# Nanobody substitutions at the surface of a Rhodopseudomonas ferredoxin domain

The nanobody covered a mixed surface on a (2Fe-2S) ferredoxin domain-containing protein from Rhodopseudomonas: a strand bearing acidic and hydrophobic side chains, the loops beside it, and neighbouring helical residues. Nothing was measured: the structures and the effect of each substitution came from computational prediction.

Target sequence: MLICGKCLSKIDGGKKLKQALKAELKRAAAARGGKRPKLVTTSCLGICPKRAVVTASAGTLAWGEYVLVEDRAAANSASKLLDA

Starting nanobody: EVQLQASGGGLVQAGGSLRLSCAASGRISSYGTMAWFRQAPGKEREFVTAINWYDDRTSYTDSVKGRFTISRDNAKNTVYLEMNSLKPEDTAVYYCATSDHYYYRNPYNEGRYDYWGQGTQVTVSS

The predicted pose of the binder on its target:
Amino acid sequence: MLICGKCLSKIDGGKKLKQALKAELKRAAAARGGKRPKLVTTSCLGICPKRAVVTASAGTLAWGEYVLVEDRAAANSASKLLDA
Amino acid sequence: EVQLQASGGGLVQAGGSLRLSCAASGRISSYGTMAWFRQAPGKEREFVTAINWYDDRTSYTDSVKGRFTISRDNAKNTVYLEMNSLKPEDTAVYYCATSDHYYYRNPYNEGRYDYWGQGTQVTVSS
């Protein structure tokens, strides 16, 4: 599971947002009977939002989609990444 | 919760034009996608066009390229579909839908769209 490192360093509270996403991924994966997937930091994915972090999973990449994580949307973003 | 209202459908002659609107109410992701799908009688619903809210990146199904244009109004949370050079094959119920994902390709999977409008009928006579 991928997270853009440049997005994380660019936004205020990027570490807090990453921690919130990790916590939500742990909860959502446990609800599905699994372990939290490894969140790998990567280079820029070609879009650079000012107030969100670009993420992807193997499933979302297969559909050609990115999940852009806003601070308020960490729980919903975790589900979208896992269920793709 | 998002509610979508599609409007602007009607009856037109072949070669004519229509403009559809899709107004969204409620919470919309600033980084999401709005799309138009259509369903002709007896056929499966098919992708027509999409626009990413973040950067206005657009996608079109091949049969509408050069004839249809998708656009949006940031101030009103509204997406438009300008349909020109209409053909009888364009006759369908047109649905708008939204997703909170960004698509760099393949915005055509209807299962990835979270909210759907009721649809508006477009009828193109020969």
């Amino acid at each position: 599971m991928l997270i853009c490192g440049k997005c994380l360093s660019k936004i205020d509270g990027g570490k807090k947002l990453k921690q919130a996403l990790k916590a939500e991924l742990k909860r959502a994966a446990a609800a599905r009977g699994g372990k939290r997937p490894k969140l790998v930091t990567t280079s820029c994915l070609g879009i650079c939002p000012k107030r969100a972090v670009v993420t992807a999973s193997a499933g979302t990449l297969a559909w050609g989609e990115y999940v852009l994580v806003e601070d308020r949307a960490a729980a919903n973003s975790a589900s979208k990444l896992l269920d793709a | 919760e998002v509610q979508l209202q599609a409007s602007g459908g009607g009856l037109v002659q072949a070669g004519g034009s229509l403009r559809l609107s899709c107004a969204a109410s409620g919470r919309i992701s600033s980084y999401g996608t709005m799309a138009w799908f259509r369903q002709a009688p007896g056929k499966e619903r098919e992708f027509v066009t999409a626009i990413n809210w973040y950067d206005d990146r657009t996608s079109y199904t091949d049969s509408v390229k050069g004839r249809f244009t998708i656009s949006r109004d940031n101030a009103k949370n509204t997406v438009y579909l300008e349909m020109n050079s209409l053909k009888p094959e364009d006759t369908a119920v047109y649905y708008c839908a939204t997703s909170d994902h960004y698509y760099y390709r393949n915005p055509y999977n209807e299962g990835r769209y979270d909210y759907w409008g009721q649809g508006t009928q477009v009828t193109v006579s020969s």

Residues were numbered sequentially along each chain, not by an antibody scheme. Each mutant was built on and compared with the baseline, the best design up to that point.

## 1. Y54R and Y102H

In CDR2, Y54 lay against target P49 and hydrogen-bonded to the backbone of target C48. In CDR3, Y102 packed against target I47, Y66 and L68 and shared a backbone hydrogen bond with Y66. Predicted affinity fell sharply when both were replaced, and the complex could not be modelled reliably. More polar side chains may have suited these largely hydrophobic contacts poorly, although their separate effects were unknown.

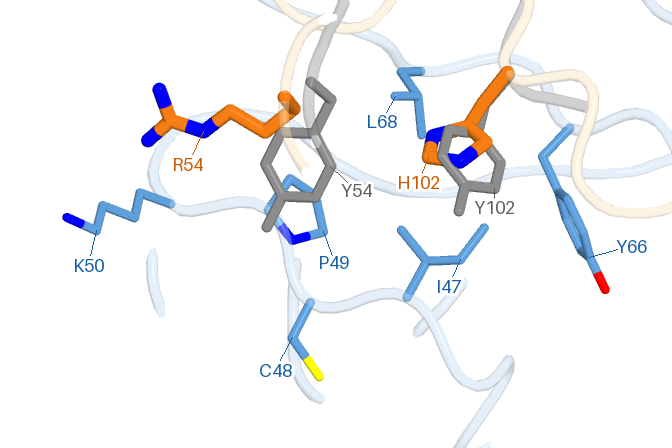
Y54R and Y102H near target I47, P49, Y66 and L68, with old side chains in gray, new ones in orange and target residues in blue. In every panel, a dashed line is a polar contact in that particular model; the text goes by what most predictions agree on, which may be fewer bonds.

## 2. R112K

R112, in CDR3, formed a salt bridge with target E65. With lysine there, the modelled interaction got weaker and no dependable binding pose emerged. The positive charge was preserved, so arginine's longer reach or its ability to donate hydrogen bonds in several directions probably mattered.

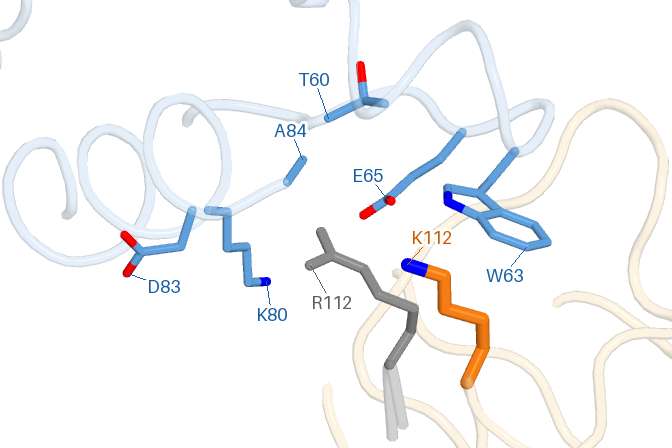
R112K with target W63, E65 and K80.

## 3. R112H

Histidine replaced the same arginine, the salt-bridge partner of target E65. Predicted affinity fell. H112 packed against target W63 and E65 and hydrogen-bonded to E65, while binder Y104 lost its hydrogen bond to the backbone of target L61. A short, mostly neutral side chain was apparently a poor substitute for arginine's ion pair.

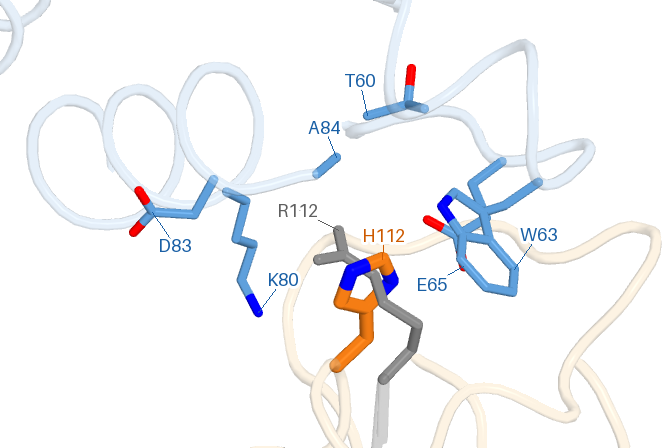
R112H beside target W63 and E65.

## 4. S30R and Y102I

S30, in CDR1, had no consistent contact with the target, whereas Y102 rested on target I47, Y66 and L68. The modelled interaction got stronger, and this mutant became the baseline.

R30 formed a salt bridge with target E70, although it also approached the like charge of target R51. I102 occupied a different site from the tyrosine, against target E65, V67 and K80. Binder H101 stopped packing on E65 and Y103 lost its contacts with it, while Y31 and Y54 gained packing on the target's loop residues. CDR3 appeared to have shifted along the strand, but the gain could not be assigned to either substitution alone.

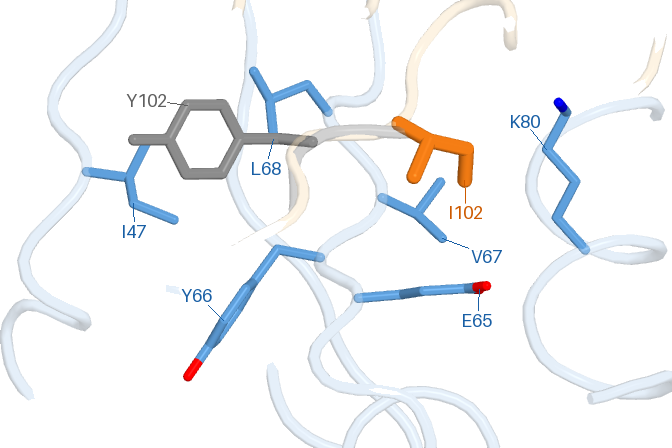
Y102I among target I47, E65, Y66, V67, L68 and K80.

## 5. Y104K

In the new baseline, Y104 of CDR3 packed against target E65. Lysine raised predicted affinity and was carried forward. K104 kept that packing and added a salt bridge, giving the glutamate a second positive partner alongside binder R112. This charge pairing probably outweighed the losses elsewhere: binder S29 no longer hydrogen-bonded to target E70, and binder Y103 and R105 came away from target L68 and I47, respectively.

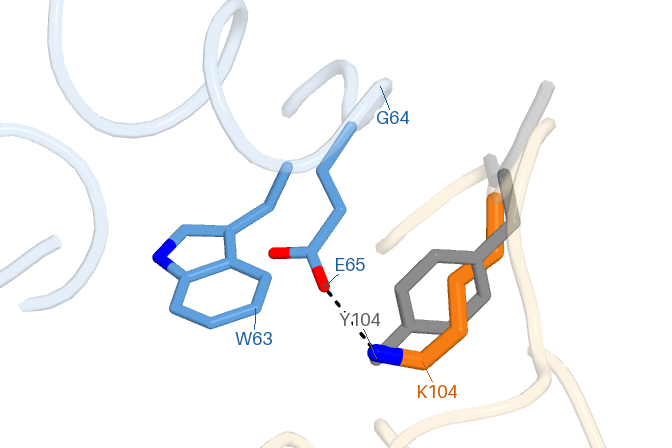
Y104K next to target W63, G64 and E65.

## 6. I102Y and R112K

I102 sat against target E65, V67 and K80, and R112 both packed on target W63 and paired with E65. The double mutant's modelled interaction was much weaker, with no trustworthy pose. R112K had already been unfavorable alone. Tyrosine may also have been too bulky for the isoleucine's site, but that was not tested separately.

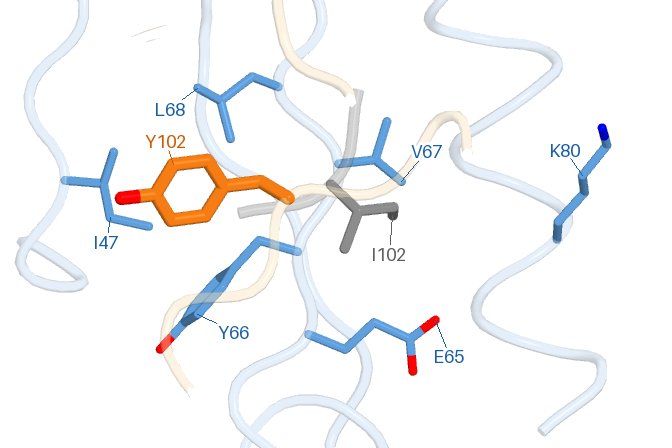
I102Y with target E65, Y66, V67 and K80.

## 7. D100E

D100, in CDR3, hydrogen-bonded through its backbone to target K80. Lengthening the side chain left predicted affinity essentially unchanged, and the baseline was retained. E100 kept the bond, as expected for a main-chain contact. Binder S29, H101 and Y103 picked up contacts with target E70, N76 and L68, respectively, without evident benefit.

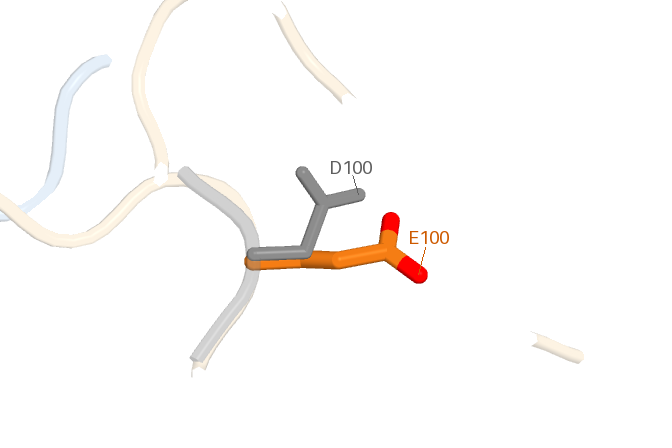
D100E, with no target residue near enough to be drawn.

## 8. I102V

Valine removed one carbon from I102, which touched target E65, V67 and K80. The modelled interaction held about steady, and isoleucine stayed. V102 still packed on E65 and K80 but no longer reached V67, suggesting that either branched aliphatic residue served and that the V67 contact contributed little.

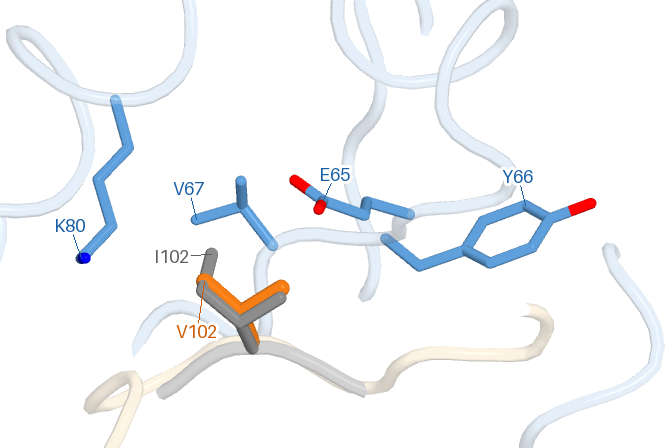
Close-up of I102V and target E65, V67 and K80.

## 9. Y103S

Y103, in CDR3, packed against target I47 and shared a backbone hydrogen bond with target Y66. Serine caused a steep fall in predicted affinity, and the nanobody could not be placed with confidence. Serine could in principle make the same backbone bond, so the missing ring was the likely cause. It may have covered the hydrophobic I47 and held the loop against the strand.

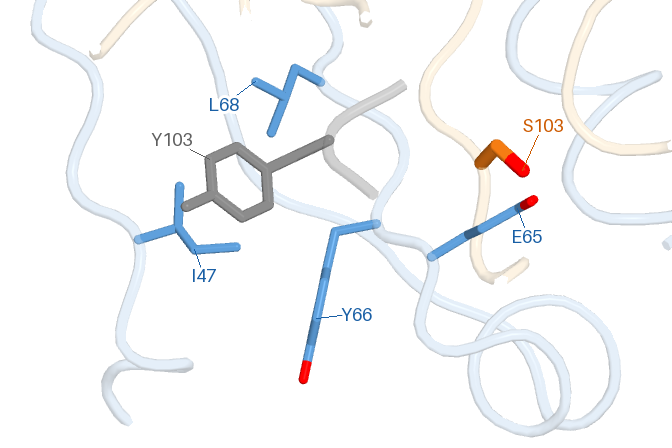
Y103S, laid onto the earlier design's pose, with target I47, Y66 and L68.

## 10. Y103F and R112K

Y103 contacted target I47 and the backbone of target Y66, while R112 engaged target W63 and E65. The modelled interaction got much weaker. F103 preserved both of the tyrosine's contacts and also packed on Y66, and binder R105 gained a hydrogen bond to the backbone of target L45. K112 stayed on W63 but made no salt bridge with E65. That loss was the more plausible cause, though a role for the tyrosine hydroxyl could not be excluded.

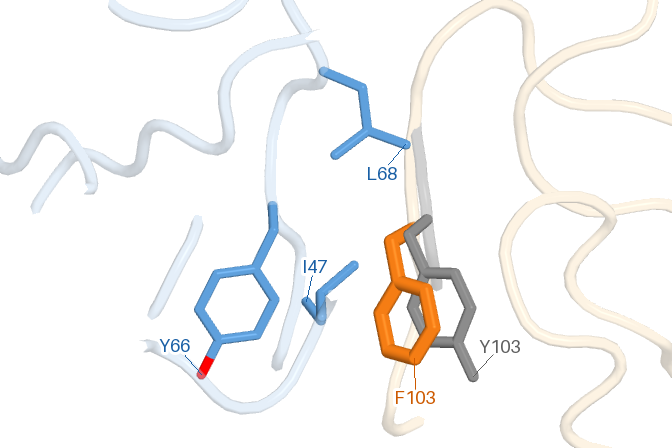
Y103F alongside target I47, Y66 and L68.

## 11. W53I and Y54S

In CDR2, W53 made no persistent target contact. Y54 packed on target I47, C48 and P49 and hydrogen-bonded to the C48 backbone. Predicted affinity rose, and both substitutions entered the baseline.

I53 likewise had no lasting contact, and S54 only grazed target L68. In CDR3, however, Y103 regained target L68, and R105 packed on target I47 and hydrogen-bonded to the backbone of target L45. Binder D114 lost a salt bridge with target K80. Reducing the bulk of CDR2 may have let CDR3 settle more closely, although the two substitutions were not separated.

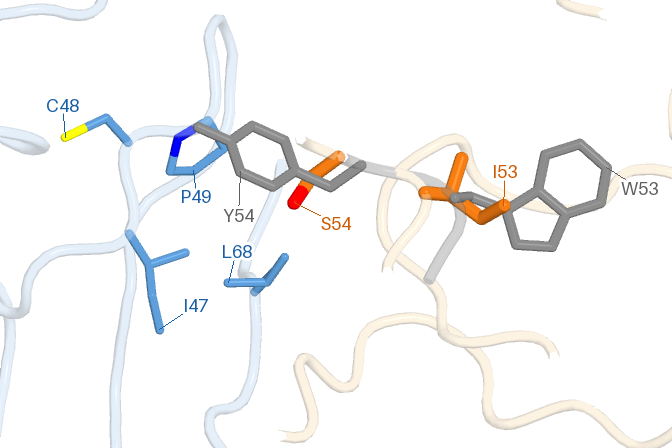
W53I and Y54S with target I47, C48, P49 and L68.

## 12. S54Y and R105V

S54 barely reached target L68. R105 packed on target I47 and Y66 and hydrogen-bonded to the backbones of target L45 and G64. Replacing both weakened the modelled interaction.

Y54 recovered its former contacts with target I47, C48 and P49, and binder D114 again paired with target K80. V105 kept the backbone bond and packed on G64 and Y66, and binder N106 also engaged G64. Valine no longer reached L45 or I47, however, so either its shortness or the returning tyrosine could have been responsible.

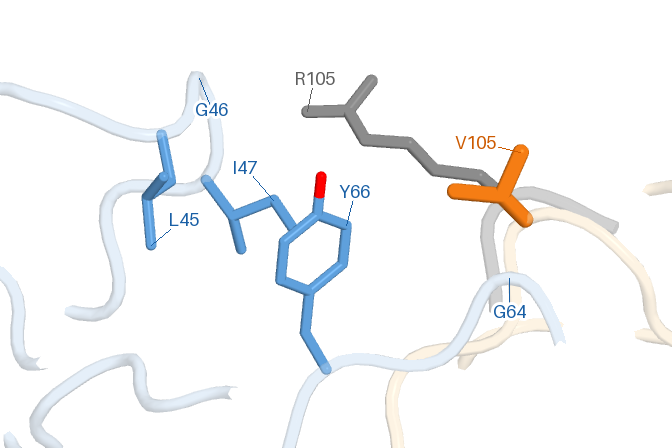
R105V with target L45, I47, G64 and Y66.

## 13. S54T

Threonine added a methyl group to S54, which lightly brushed target L68. Predicted affinity hardly moved, so serine was kept. T54 packed against target P49 and L68, suggesting that there was room for a slightly larger residue but little to gain from these contacts.

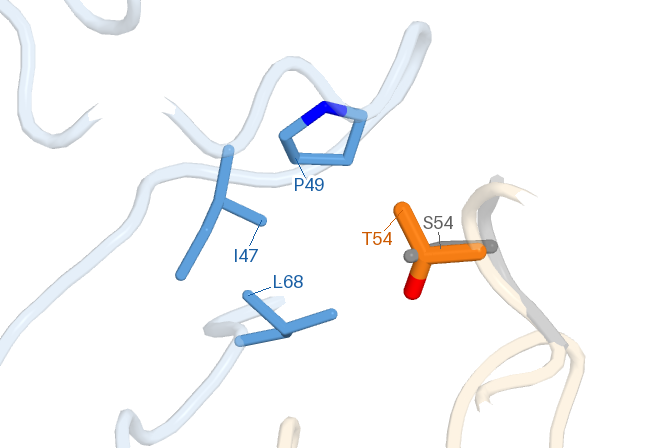
S54T near target I47, P49 and L68.

## 14. S54Y and D100E

S54 had only its marginal contact with target L68, and D100 had its backbone bond to target K80. Together, the substitutions lowered predicted affinity. Y54 returned to target I47, C48 and P49, E100 scarcely touched K80, and binder R105 lost its packing on I47. New contacts from binder S29, H101 and D114 did not compensate. Because D100E had been neutral in an earlier baseline, the tyrosine was the likelier cause.

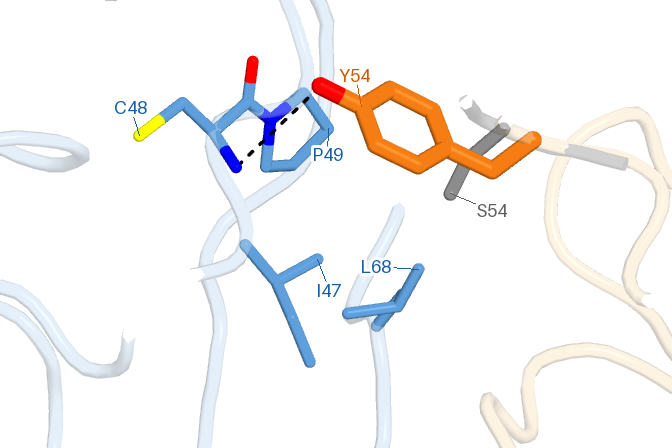
S54Y against target I47, C48, P49 and L68.

## 15. I28T and S54Y

I28, in CDR1, had no stable target contact, and S54 just reached target L68. The modelled interaction got weaker. T28 also made no steady contact, while Y54 resumed its packing and its hydrogen bond to target C48. The salt bridge between binder D114 and target K80 returned, but binder Y103 lost target L68 and R105 lost target I47.

All three mutants that restored Y54 had lower predicted affinity and lacked the contact between R105 and I47. This suggested that the tyrosine competed with CDR3, although each mutant carried a second substitution.

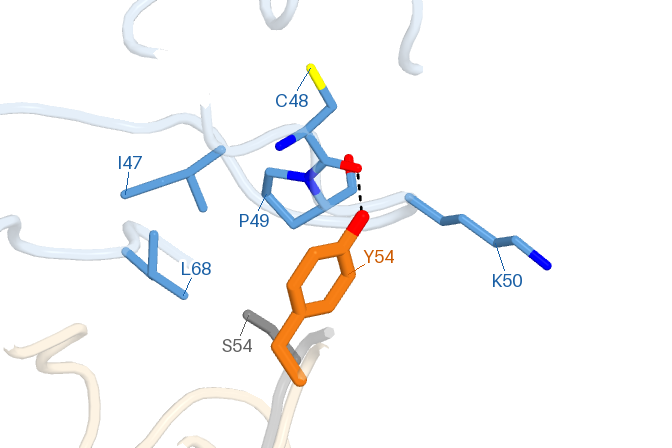
S54Y with target I47, C48, P49, K50 and L68.

## 16. Y103K and R112Y

Y103 packed on target I47 and L68 and paired with the backbone of target Y66. R112 lay against target W63 and formed its salt bridge with target E65. Predicted affinity dropped steeply, leaving no credible pose. The mutant put a charge where a ring had met hydrophobic residues and removed one from beside a glutamate, and either could have been damaging.

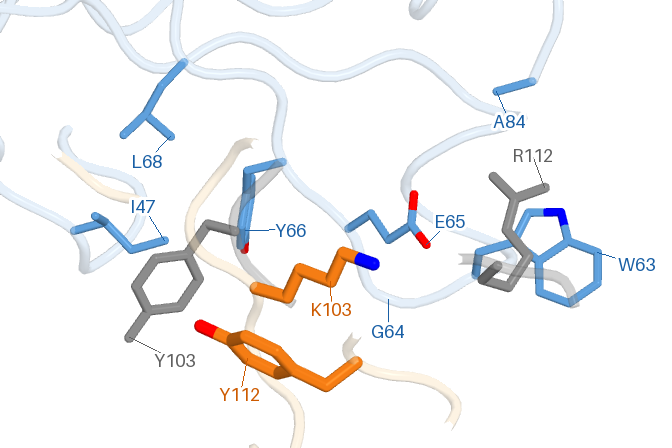
Y103K and R112Y with target I47, W63, E65, Y66 and L68.

## 17. Y31R and Y103K

Y31, in CDR1, packed against target P49, R51, A52, L68 and E70 and hydrogen-bonded to the R51 backbone. Y103 covered target I47 and L68. Without the two rings, the modelled interaction was far weaker and the pose was uncertain. Flexible, charged side chains probably replaced this packing poorly, and R31 may have been repelled by target R51. The effect of Y31R alone remained unknown.

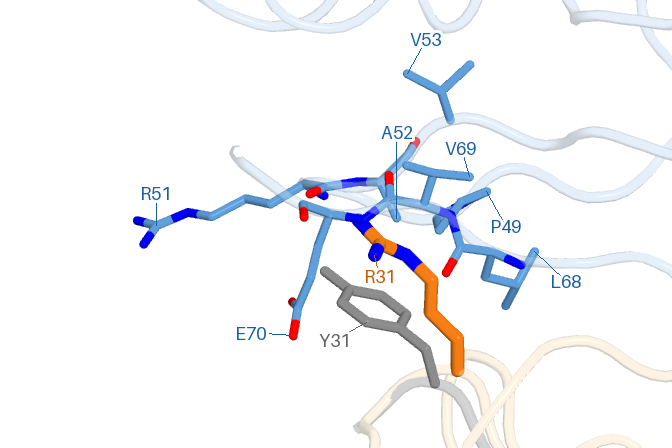
Y31R, laid onto the earlier design's pose, with target P49, R51, A52, L68 and E70.

## 18. K104R and N106L

In CDR3, K104 formed a salt bridge with target E65, and N106 made glancing contact with target W63 and G64. Predicted affinity stayed about level, and neither substitution was adopted. R104 kept the salt bridge and packed on E65, L106 packed on G64, and binder I102 lost contact with target V67. Either basic residue seemed adequate at position 104.

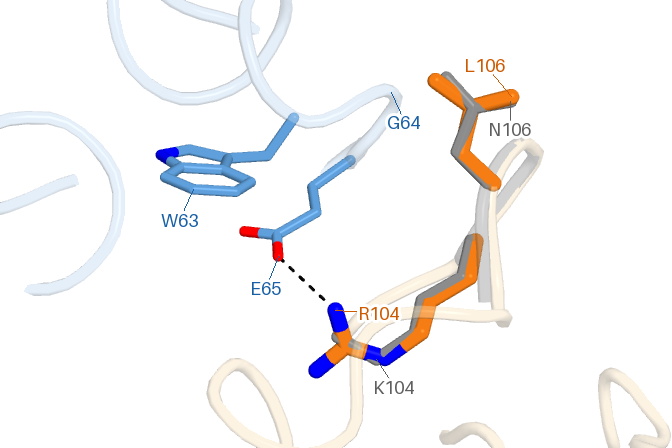
K104R and N106L beside target W63, G64 and E65.

## The best design and what the predictions favored

The best design was mutant 11, carrying S30R, W53I, Y54S, Y102I and Y104K. Its interface was modelled with confidence, and its predicted affinity was far above that of the starting nanobody.

Final nanobody: EVQLQASGGGLVQAGGSLRLSCAASGRISRYGTMAWFRQAPGKEREFVTAINISDDRTSYTDSVKGRFTISRDNAKNTVYLEMNSLKPEDTAVYYCATSDHIYKRNPYNEGRYDYWGQGTQVTVSS

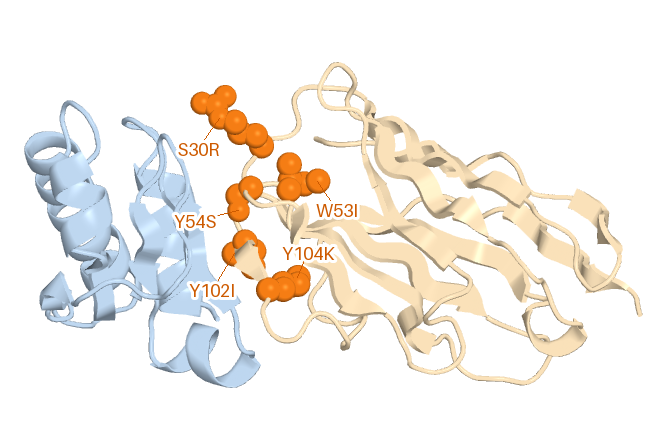
The whole final complex, with the target in pale blue, the binder in pale orange and side chains that differ from the start as orange spheres.

The predictions favored a CDR3 laid along the target's strand and adjoining loop, with backbone hydrogen bonds from binder H101, Y103 and R105 to target L68, Y66 and G64, respectively. Target E65 was best served by two positive partners: lysine or arginine at binder position 104, and specifically arginine at 112, which also packed on target W63.

Position 103 appeared to need an aromatic ring over target I47 and L68, and position 102 suited isoleucine or valine. Binder Y31 and R105 made broad contacts worth preserving, though neither was changed alone. The case for R30 was less clear, since its salt bridge with target E70 was absent from the final model and it remained close to target R51.

At position 54, the predictions favored serine or threonine alongside I53, even though tyrosine made more contacts of its own. They argued against restoring that bulk, placing a small polar or charged residue at 103, or replacing R112, even with lysine.